A surface that mixes charged and nonpolar side chains poses a double problem: a binder must cover the hydrophobic groups while supplying partners for the polar groups it takes out of water. The site here, on a DUF2188 domain-containing protein from Microlunatus endophyticus, spreads such a mixture over helices and neighboring loops.

Target sequence: MIRVSLAPNHDGWEVQVPGLPSARASTAQQAMKLALARHIERVGHTAAQEARVFVTFEIEPDQIDDVIAGVVA

Starting antibody Fv: VH: EVQLVESGGGLVQPGGSLRLSCAASGFTFRRYSIHWVRQAPGKGLEWVAATYPIVGLETYADSVKGRFTISADTSKNTAYLQMNSLRAEDTAVYYCARGSDRPRIPFVYWGQGTLVTVSS VL: DIQMTQSPSSLSASVGDRVTITCRASQSISNYLAWYQQKPGKAPKLLIYSADKLQSGVPSRFSGSRSGTDFTLTISSLQPEDFATYYCQQNYGSYTFGQGTKVEIK

Computed backbone of the complex, before any changes:
């Protein structure tokens, strides 16, 4: 499961791709791009374009207002 | 057949700029990442930057962040490395390499390299 | 930052010798380790990927193995065309090469 979650202290987004170390991105859009690029590197360019990719954004209930308000872009 | 051909290397003074090109053929260009890897004379290999055209991502080694910009022009099947604020330690042969079709394989296809010399 | 420590930096060997080159990662990288061969004036050539899988077209005298964070490239019977410099590379979320091992004629 590819997971994207808020980093501690609103310091961007944490990206977790199975079998690879976690990485940090400054925006949700960059987190999605990084997640997809790491997925491509892990499975190869052919397989990455032959199946659906599921990316889960995990946002805790107490983070929702901050995300909507743009405190973390 | 997959081919990568670098060009644009040369002699440049410290603080100068240079743009390298990686002309690609034999594959669907926008579907593959393109990487730059450099090798200083008599030294080992160092990864520099990558572009992932299909997702619109560019990544950089810390040693070149803020000075180098990687890009791709899918209409020309060409990746570029714009190098600014060049330093003596940037002197190297610059190779481009393509991301792999298969899982966990890093670089199968490489260009021949182009030499960049940063010297007064 | 993942560092790859490669040893030895150089070695001298004769045709027919068994040659072993090692590479240690500064942290766990799973099996995300590749070996390359490079000859003067040429781009690197991939030999081994995923620590122990032989790339297509590479002679079977080349093999790789892993024990934890220690990785080994073995050439079972050195041939004249194997005199070159060898690099390990981690591809575990980033790309870091070892310093290289030059294999020379004794």
């Amino acid at each position: 499961m590819i997971r994207v979650s808020l980093a501690p202290n609103h310091d961007g987004w944490e990206v977790q791709v199975p079998g690879l170390p976690s990485a940090r991105a400054s925006t949700a859009q960059q987190a999605m791009k990084l997640a997809l690029a790491r997925h491509i590197e892990r499975v190869g360019h052919t397989a990455a374009q032959e199946a659906r990719v599921f990316v889960t954004f995990e946002i805790e209930p107490d983070q929702i207002d901050d995300v909507i308000a743009g405190v973390v872009a | 057949e997959v081919q990568l051909v670098e060009s644009g290397g040369g002699l440049v003074q410290p603080g100068g700029s240079l743009r390298l090109s990686c002309a690609a053929s034999g594959f669907t260009f926008r579907r593959y990442s393109i990487h730059w890897v450099r090798q200083a004379p008599g030294k080992g290999l160092e990864w520099v930057a990558a572009t992932y055209p299909i997702v619109g991502l560019e990544t950089y080694a810390d040693s070149v962040k803020g000075r180098f910009t990687i890009s791709a022009d899918t209409s020309k099947n060409t990746a570029y490395l714009q190098m600014n604020s060049l330093r003596a330690e940037d002197t190297a042969v610059y190779y481009c390499a393509r991301g792999s079709d298969r899982p966990r394989i890093p670089f199968v296809y490489w260009g021949q390299g182009t030499l960049v010399t940063v010297s007064s | 930052d993942i560092q790859m420590t490669q040893s030895p930096s150089s070695l001298s060997a004769s045709v027919g010798d068994r040659v072993t080159i090692t590479c240690r990662a500064s942290q766990s990288i799973s099996n995300y380790l590749a070996w390359y061969q490079q000859k003067p004036g040429k781009a690197p050539k991939l030999l081994i990927y995923s620590a122990d899988k032989l790339q297509s077209g590479v002679p079977s005298r080349f093999s790789g193995s892993r024990s934890g964070t220690d990785f080994t490239l073995t050439i079972s019977s050195l041939q004249p065309e194997d005199f070159a410099t060898y690099y390990c590379q981690q591809n575990y979320g980033s790309y870091t090469f070892g310093q290289g091992t030059k294999v020379e004629i004794k």

All structures and binding outcomes described here come from a predictive model, not from measurement. Binder residues carry the prefix H: (heavy chain) or L: (light chain), target residues have none, and numbering is sequential along each chain.

At the start, H:Y32, H:S33 and H:S100 gather around target H45, while H:Y52 and L:Y95 hydrogen-bond to E41. CDR-H2 lies along the helix bearing K33, and the light chain covers L20 and P21. Each step modifies the best design so far, called the parent sequence.

## Step 1

With H:Y32F, H:S33N and L:S94T, predicted binding is reduced. The mutations remove the hydroxyl from the ring against H45 and enlarge the serine that hydrogen-bonds to it; L:S94 has no stable contact to lose. The variant cannot be placed reliably, so disruption around H45 is only an inference.

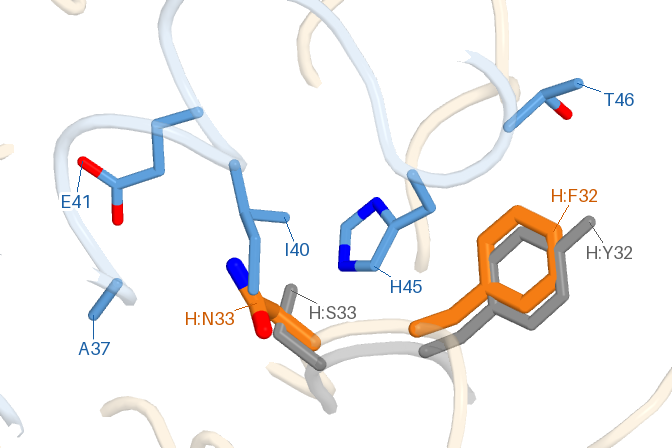
H:S33N and H:Y32F overlaid on the parent pose near E41 and H45, with old side chains gray, new ones orange and target residues blue. Only one of the repeated predictions is pictured each time, with dashes for its possible hydrogen bonds; the text follows the consensus of the predictions, so the two can differ.

## Step 2

H:G56D, H:L57F and H:R102G improve predicted binding and are carried forward. H:D56 keeps the backbone hydrogen bond to K33 and adds packing and a salt bridge with that lysine. The broader H:F57 ring retains K33 and L34 and also reaches A37, while H:102 stays peripheral. Charge pairing and fuller coverage of the helix plausibly share the credit.

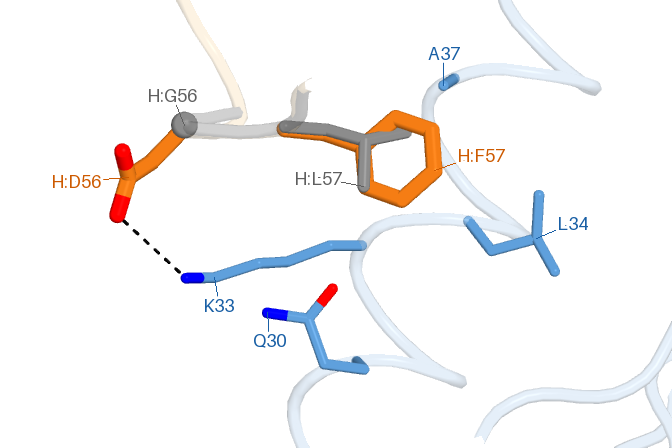
H:L57F and H:G56D beside target K33, L34 and A37.

## Step 3

The combination of H:S33N and H:P103G scores far below the parent sequence. In the parent, H:S33 hydrogen-bonds to E41 and H45, and H:P103 rests on V43. No dependable complex emerges, but asparagine may crowd the serine's position, and glycine removes both a nonpolar contact and a restraint on CDR-H3.

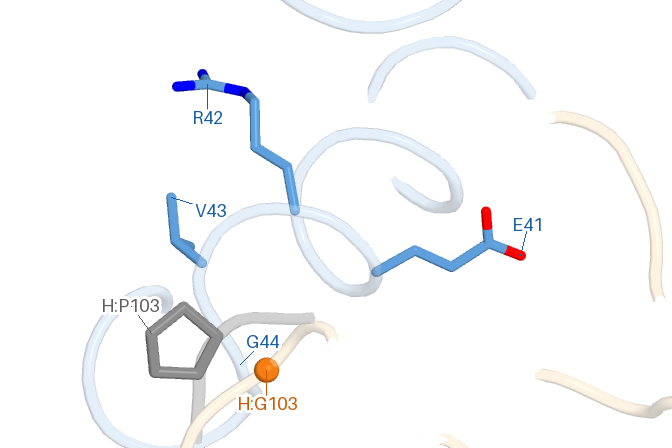
H:P103G near target R42, V43 and G44.

## Step 4

H:Y32L, H:Y52N and H:G102N sharply reduce predicted binding. The tyrosine on H45 is replaced, as is the one that lies against A37 and E41 and hydrogen-bonds to the latter. Smaller side chains probably cannot span these gaps, although the variant's placement is uncertain and losing glycine's flexibility may also matter.

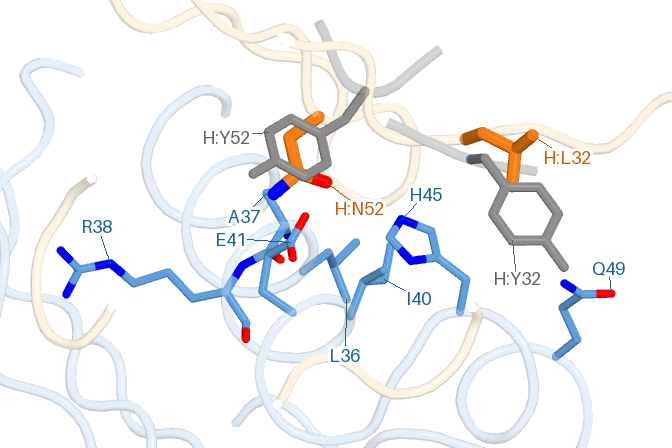
H:Y52N and H:Y32L overlaid on the parent pose near A37, E41 and H45.

## Step 5

After H:Y32F, H:F57L and H:P106G, predicted binding is greatly reduced, and the model finds no convincing arrangement. Leucine at H:57 falls short of A37 in the starting design and may do so again. H:P106 has no consistent target contact, so any cost there presumably arises through loop shape.

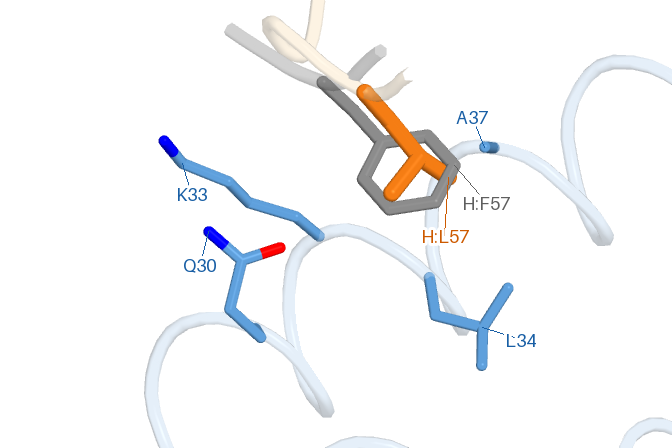
H:F57L alongside target K33, L34 and A37.

## Step 6

The variant with H:Y32H, H:F57Q and H:P103Q scores far below the parent sequence. Side chains that lie against H45, the K33 helix and V43 all become more polar. Burying such groups without hydrogen-bond partners is generally costly, but there is no trustworthy pose to confirm that explanation.

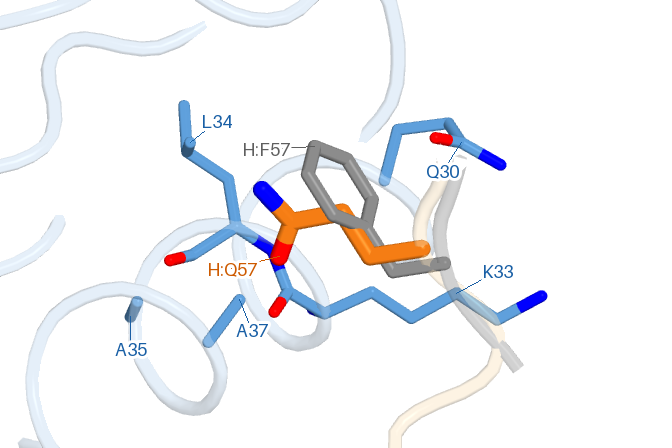
H:F57Q overlaid on the parent pose near K33, L34 and A37.

## Step 7

With H:I54L and L:G93T, predicted binding is improved, and both enter the parent sequence. L:T93 gains packing against P21 but gives up glycine's backbone hydrogen bond to R38, and the bond from L:Y95 to E41 also disappears. H:L54 grazes Q49 as well as I40. These mixed changes do not clearly explain the gain.

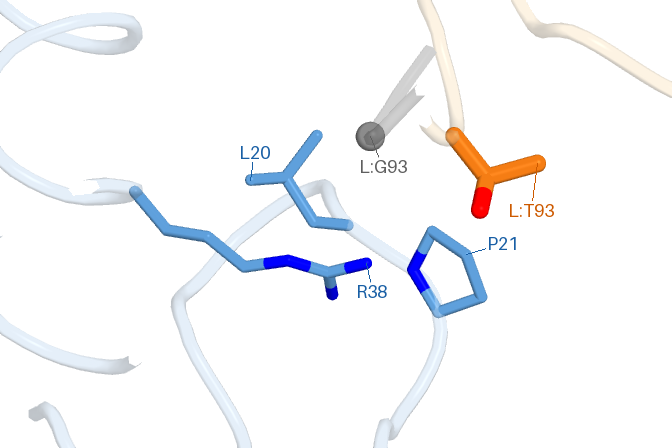
L:G93T among target L20, P21 and R38.

## Step 8

H:R31Q, H:L54I and H:R104K reduce predicted binding. H:Q31 still touches Q49 but lacks arginine's hydrogen bond, and H:V55, next to the restored isoleucine, loses contact with I40. H:K104 preserves the backbone bond to E41 and adds packing on R42, apparently too little to compensate.

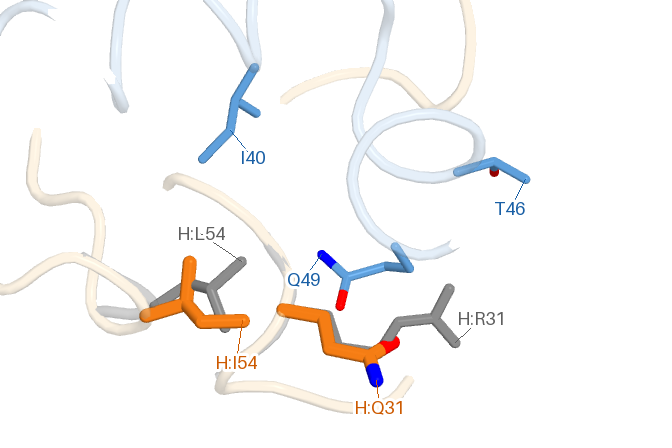
H:R31Q and H:L54I near target I40, T46 and Q49.

## Step 9

Pairing H:S33N with H:Y52R reduces predicted binding severely, leaving no well-defined complex. Arginine could in principle pair with E41, but it sacrifices the ring that covers A37 and E41, while asparagine puts the serine's bonds to H45 at risk. Every variant carrying H:S33N scores below its parent, though none tests it alone.

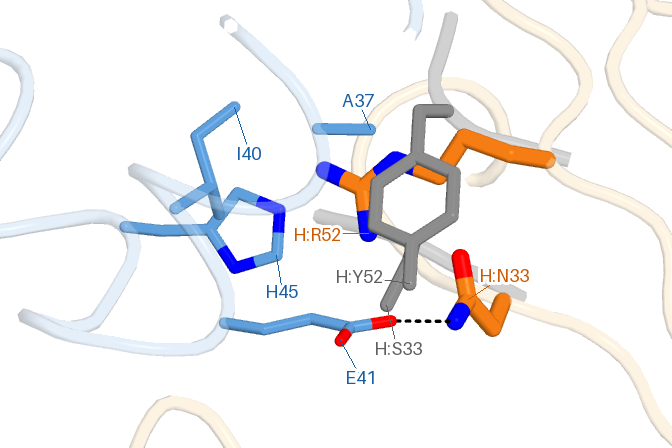
H:Y52R and H:S33N near target A37, E41 and H45.

## Step 10

The design with H:R104M, L:S30N and L:T93G scores above the parent sequence and replaces it. H:M104 keeps the backbone bond to E41 and settles against L20 and R42, where an uncharged, flexible chain plausibly suits both the leucine and the positive arginine. L:N30 forms a new hydrogen bond to the G19 backbone, and L:G93 recovers its bond to R38. Their individual contributions are unresolved.

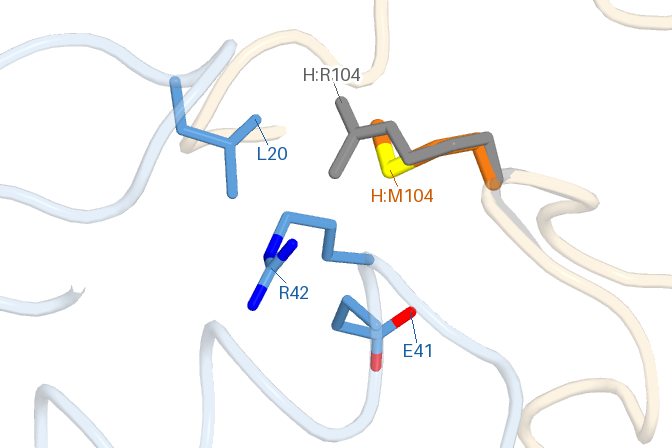
H:R104M with target L20, E41 and R42.

## Step 11

H:L54I, H:D56G and H:F57L restore the starting CDR-H2, and predicted binding is strongly reduced. The K33 salt bridge disappears, H:57 no longer reaches A37, and H:54 only brushes Q49. H:S33 also loses its hydrogen bonds to H45, suggesting that CDR-H2 helps seat the neighboring loop.

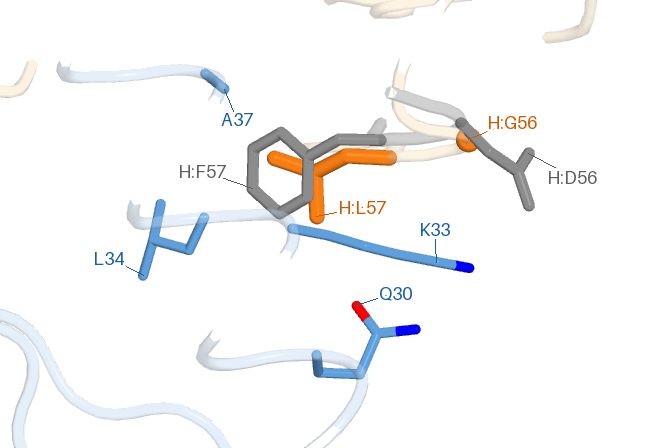
H:F57L and H:D56G beside target K33, L34 and A37.

## Step 12

L:N30P and L:Y95R leave predicted binding essentially unchanged, and the parent sequence is retained. Proline forfeits the hydrogen bond to G19. Arginine forms a salt bridge with E41 in place of the tyrosine hydrogen bond, which the parent has regained. The effects may cancel, or both may be small.

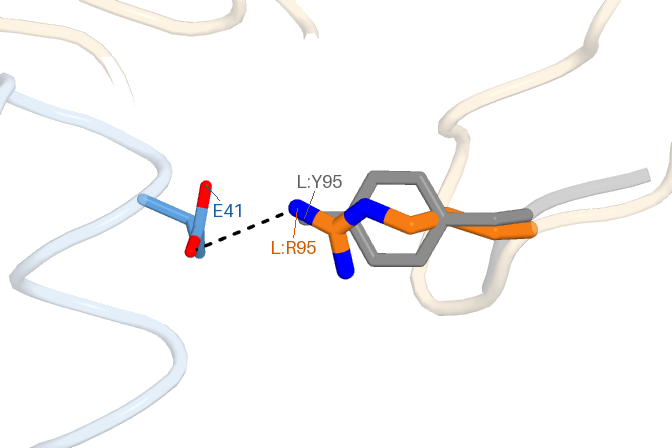
L:Y95R beside target E41.

## Step 13

With H:S33D, H:G99S and L:Y32R, the design scores far below the parent sequence. H:D33 still hydrogen-bonds to H45, but its backbone bond is gone, as are those of H:S100. L:R32 makes no lasting contact, and L:N30 releases G19. New bonds from H:D101 to the H45 and T46 backbone evidently do not compensate. Larger residues at H:33 and H:99 may disturb the fit around the histidine.

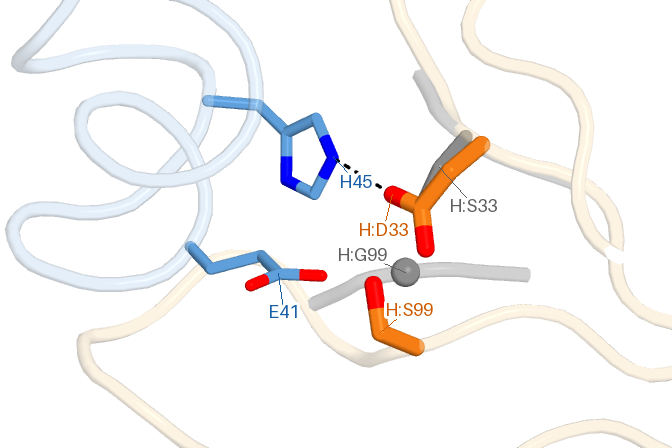
H:S33D and H:G99S near target E41 and H45.

## Step 14

H:D56G, H:F57L and H:M104R cause a large reduction in predicted binding. They remove the side chains responsible for the K33 salt bridge and the added packing on A37, L20 and R42. The variant has no reliable pose, but the result agrees with steps 2, 10 and 11.

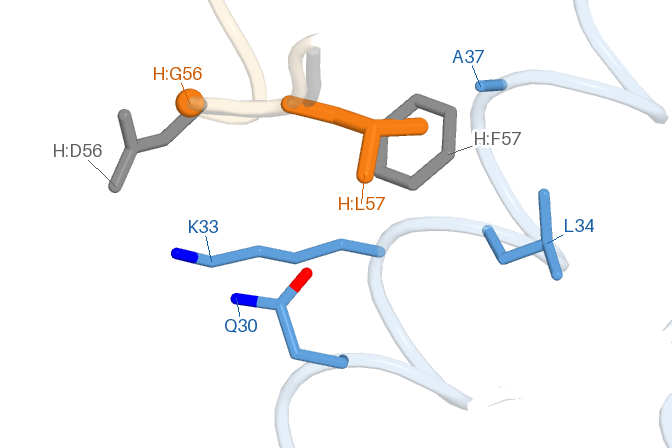
H:F57L and H:D56G with target Q30, K33, L34 and A37.

## Step 15

Following H:R31N, H:Y52H and H:D56G, predicted binding is reduced. H:N31 contacts H45 instead of Q49, H:H52 keeps A37 but misses E41, and H:G56 retains only the backbone bond to K33. Although H:D101 gains contacts with H45, H:S33 loses its own. The shorter side chains appear unable to reach their former polar partners.

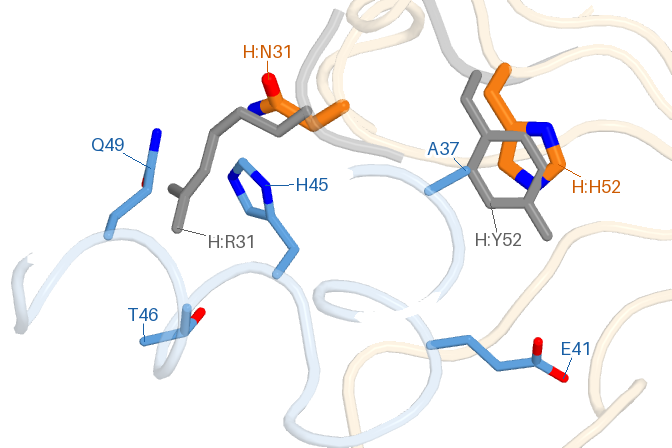
H:Y52H and H:R31N near target A37, E41, H45 and Q49.

## Final design

The best design is that of step 10, which has a confidently modelled interface and scores far above the start. It carries H:I54L, H:G56D, H:L57F, H:R102G, H:R104M and L:S30N.

Final sequence: VH: EVQLVESGGGLVQPGGSLRLSCAASGFTFRRYSIHWVRQAPGKGLEWVAATYPLVDFETYADSVKGRFTISADTSKNTAYLQMNSLRAEDTAVYYCARGSDGPMIPFVYWGQGTLVTVSS VL: DIQMTQSPSSLSASVGDRVTITCRASQSINNYLAWYQQKPGKAPKLLIYSADKLQSGVPSRFSGSRSGTDFTLTISSLQPEDFATYYCQQNYGSYTFGQGTKVEIK

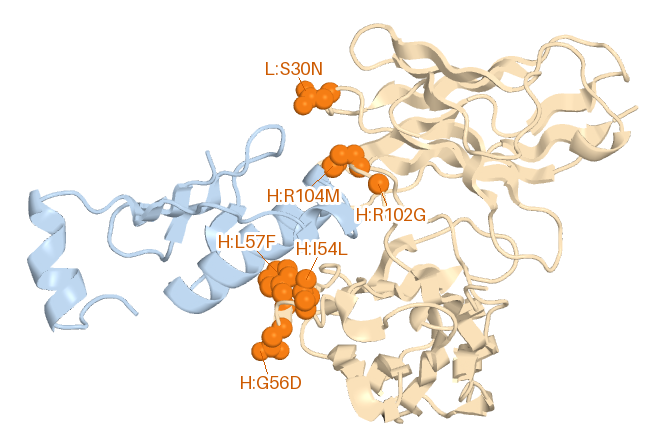
The final complex, with the target pale blue, the binder pale orange and side chains that differ from the start as orange spheres.

Because mutations are always tested in groups, preferences at single positions remain inferences. Along the helix, the predictions favor an acidic H:56 opposite K33, an aromatic H:57 over L34 and A37, aliphatic residues at H:54 and H:55, and tyrosine at H:52 for E41. Around H45 they favor H:Y32, a small hydroxyl side chain at H:33 and intact backbone bonds from H:S100 and H:D101, with H:R31 reaching Q49. Proline at H:103 and methionine at H:104 suit V43, L20 and R42. The light chain completes the interface through L:N30, L:Y92, L:G93 and L:Y95, and appears more tolerant of change. The predictions disfavor enlarging H:S33, replacing the heavy-chain interface aromatics, and exchanging the CDR-H3 prolines for more flexible residues.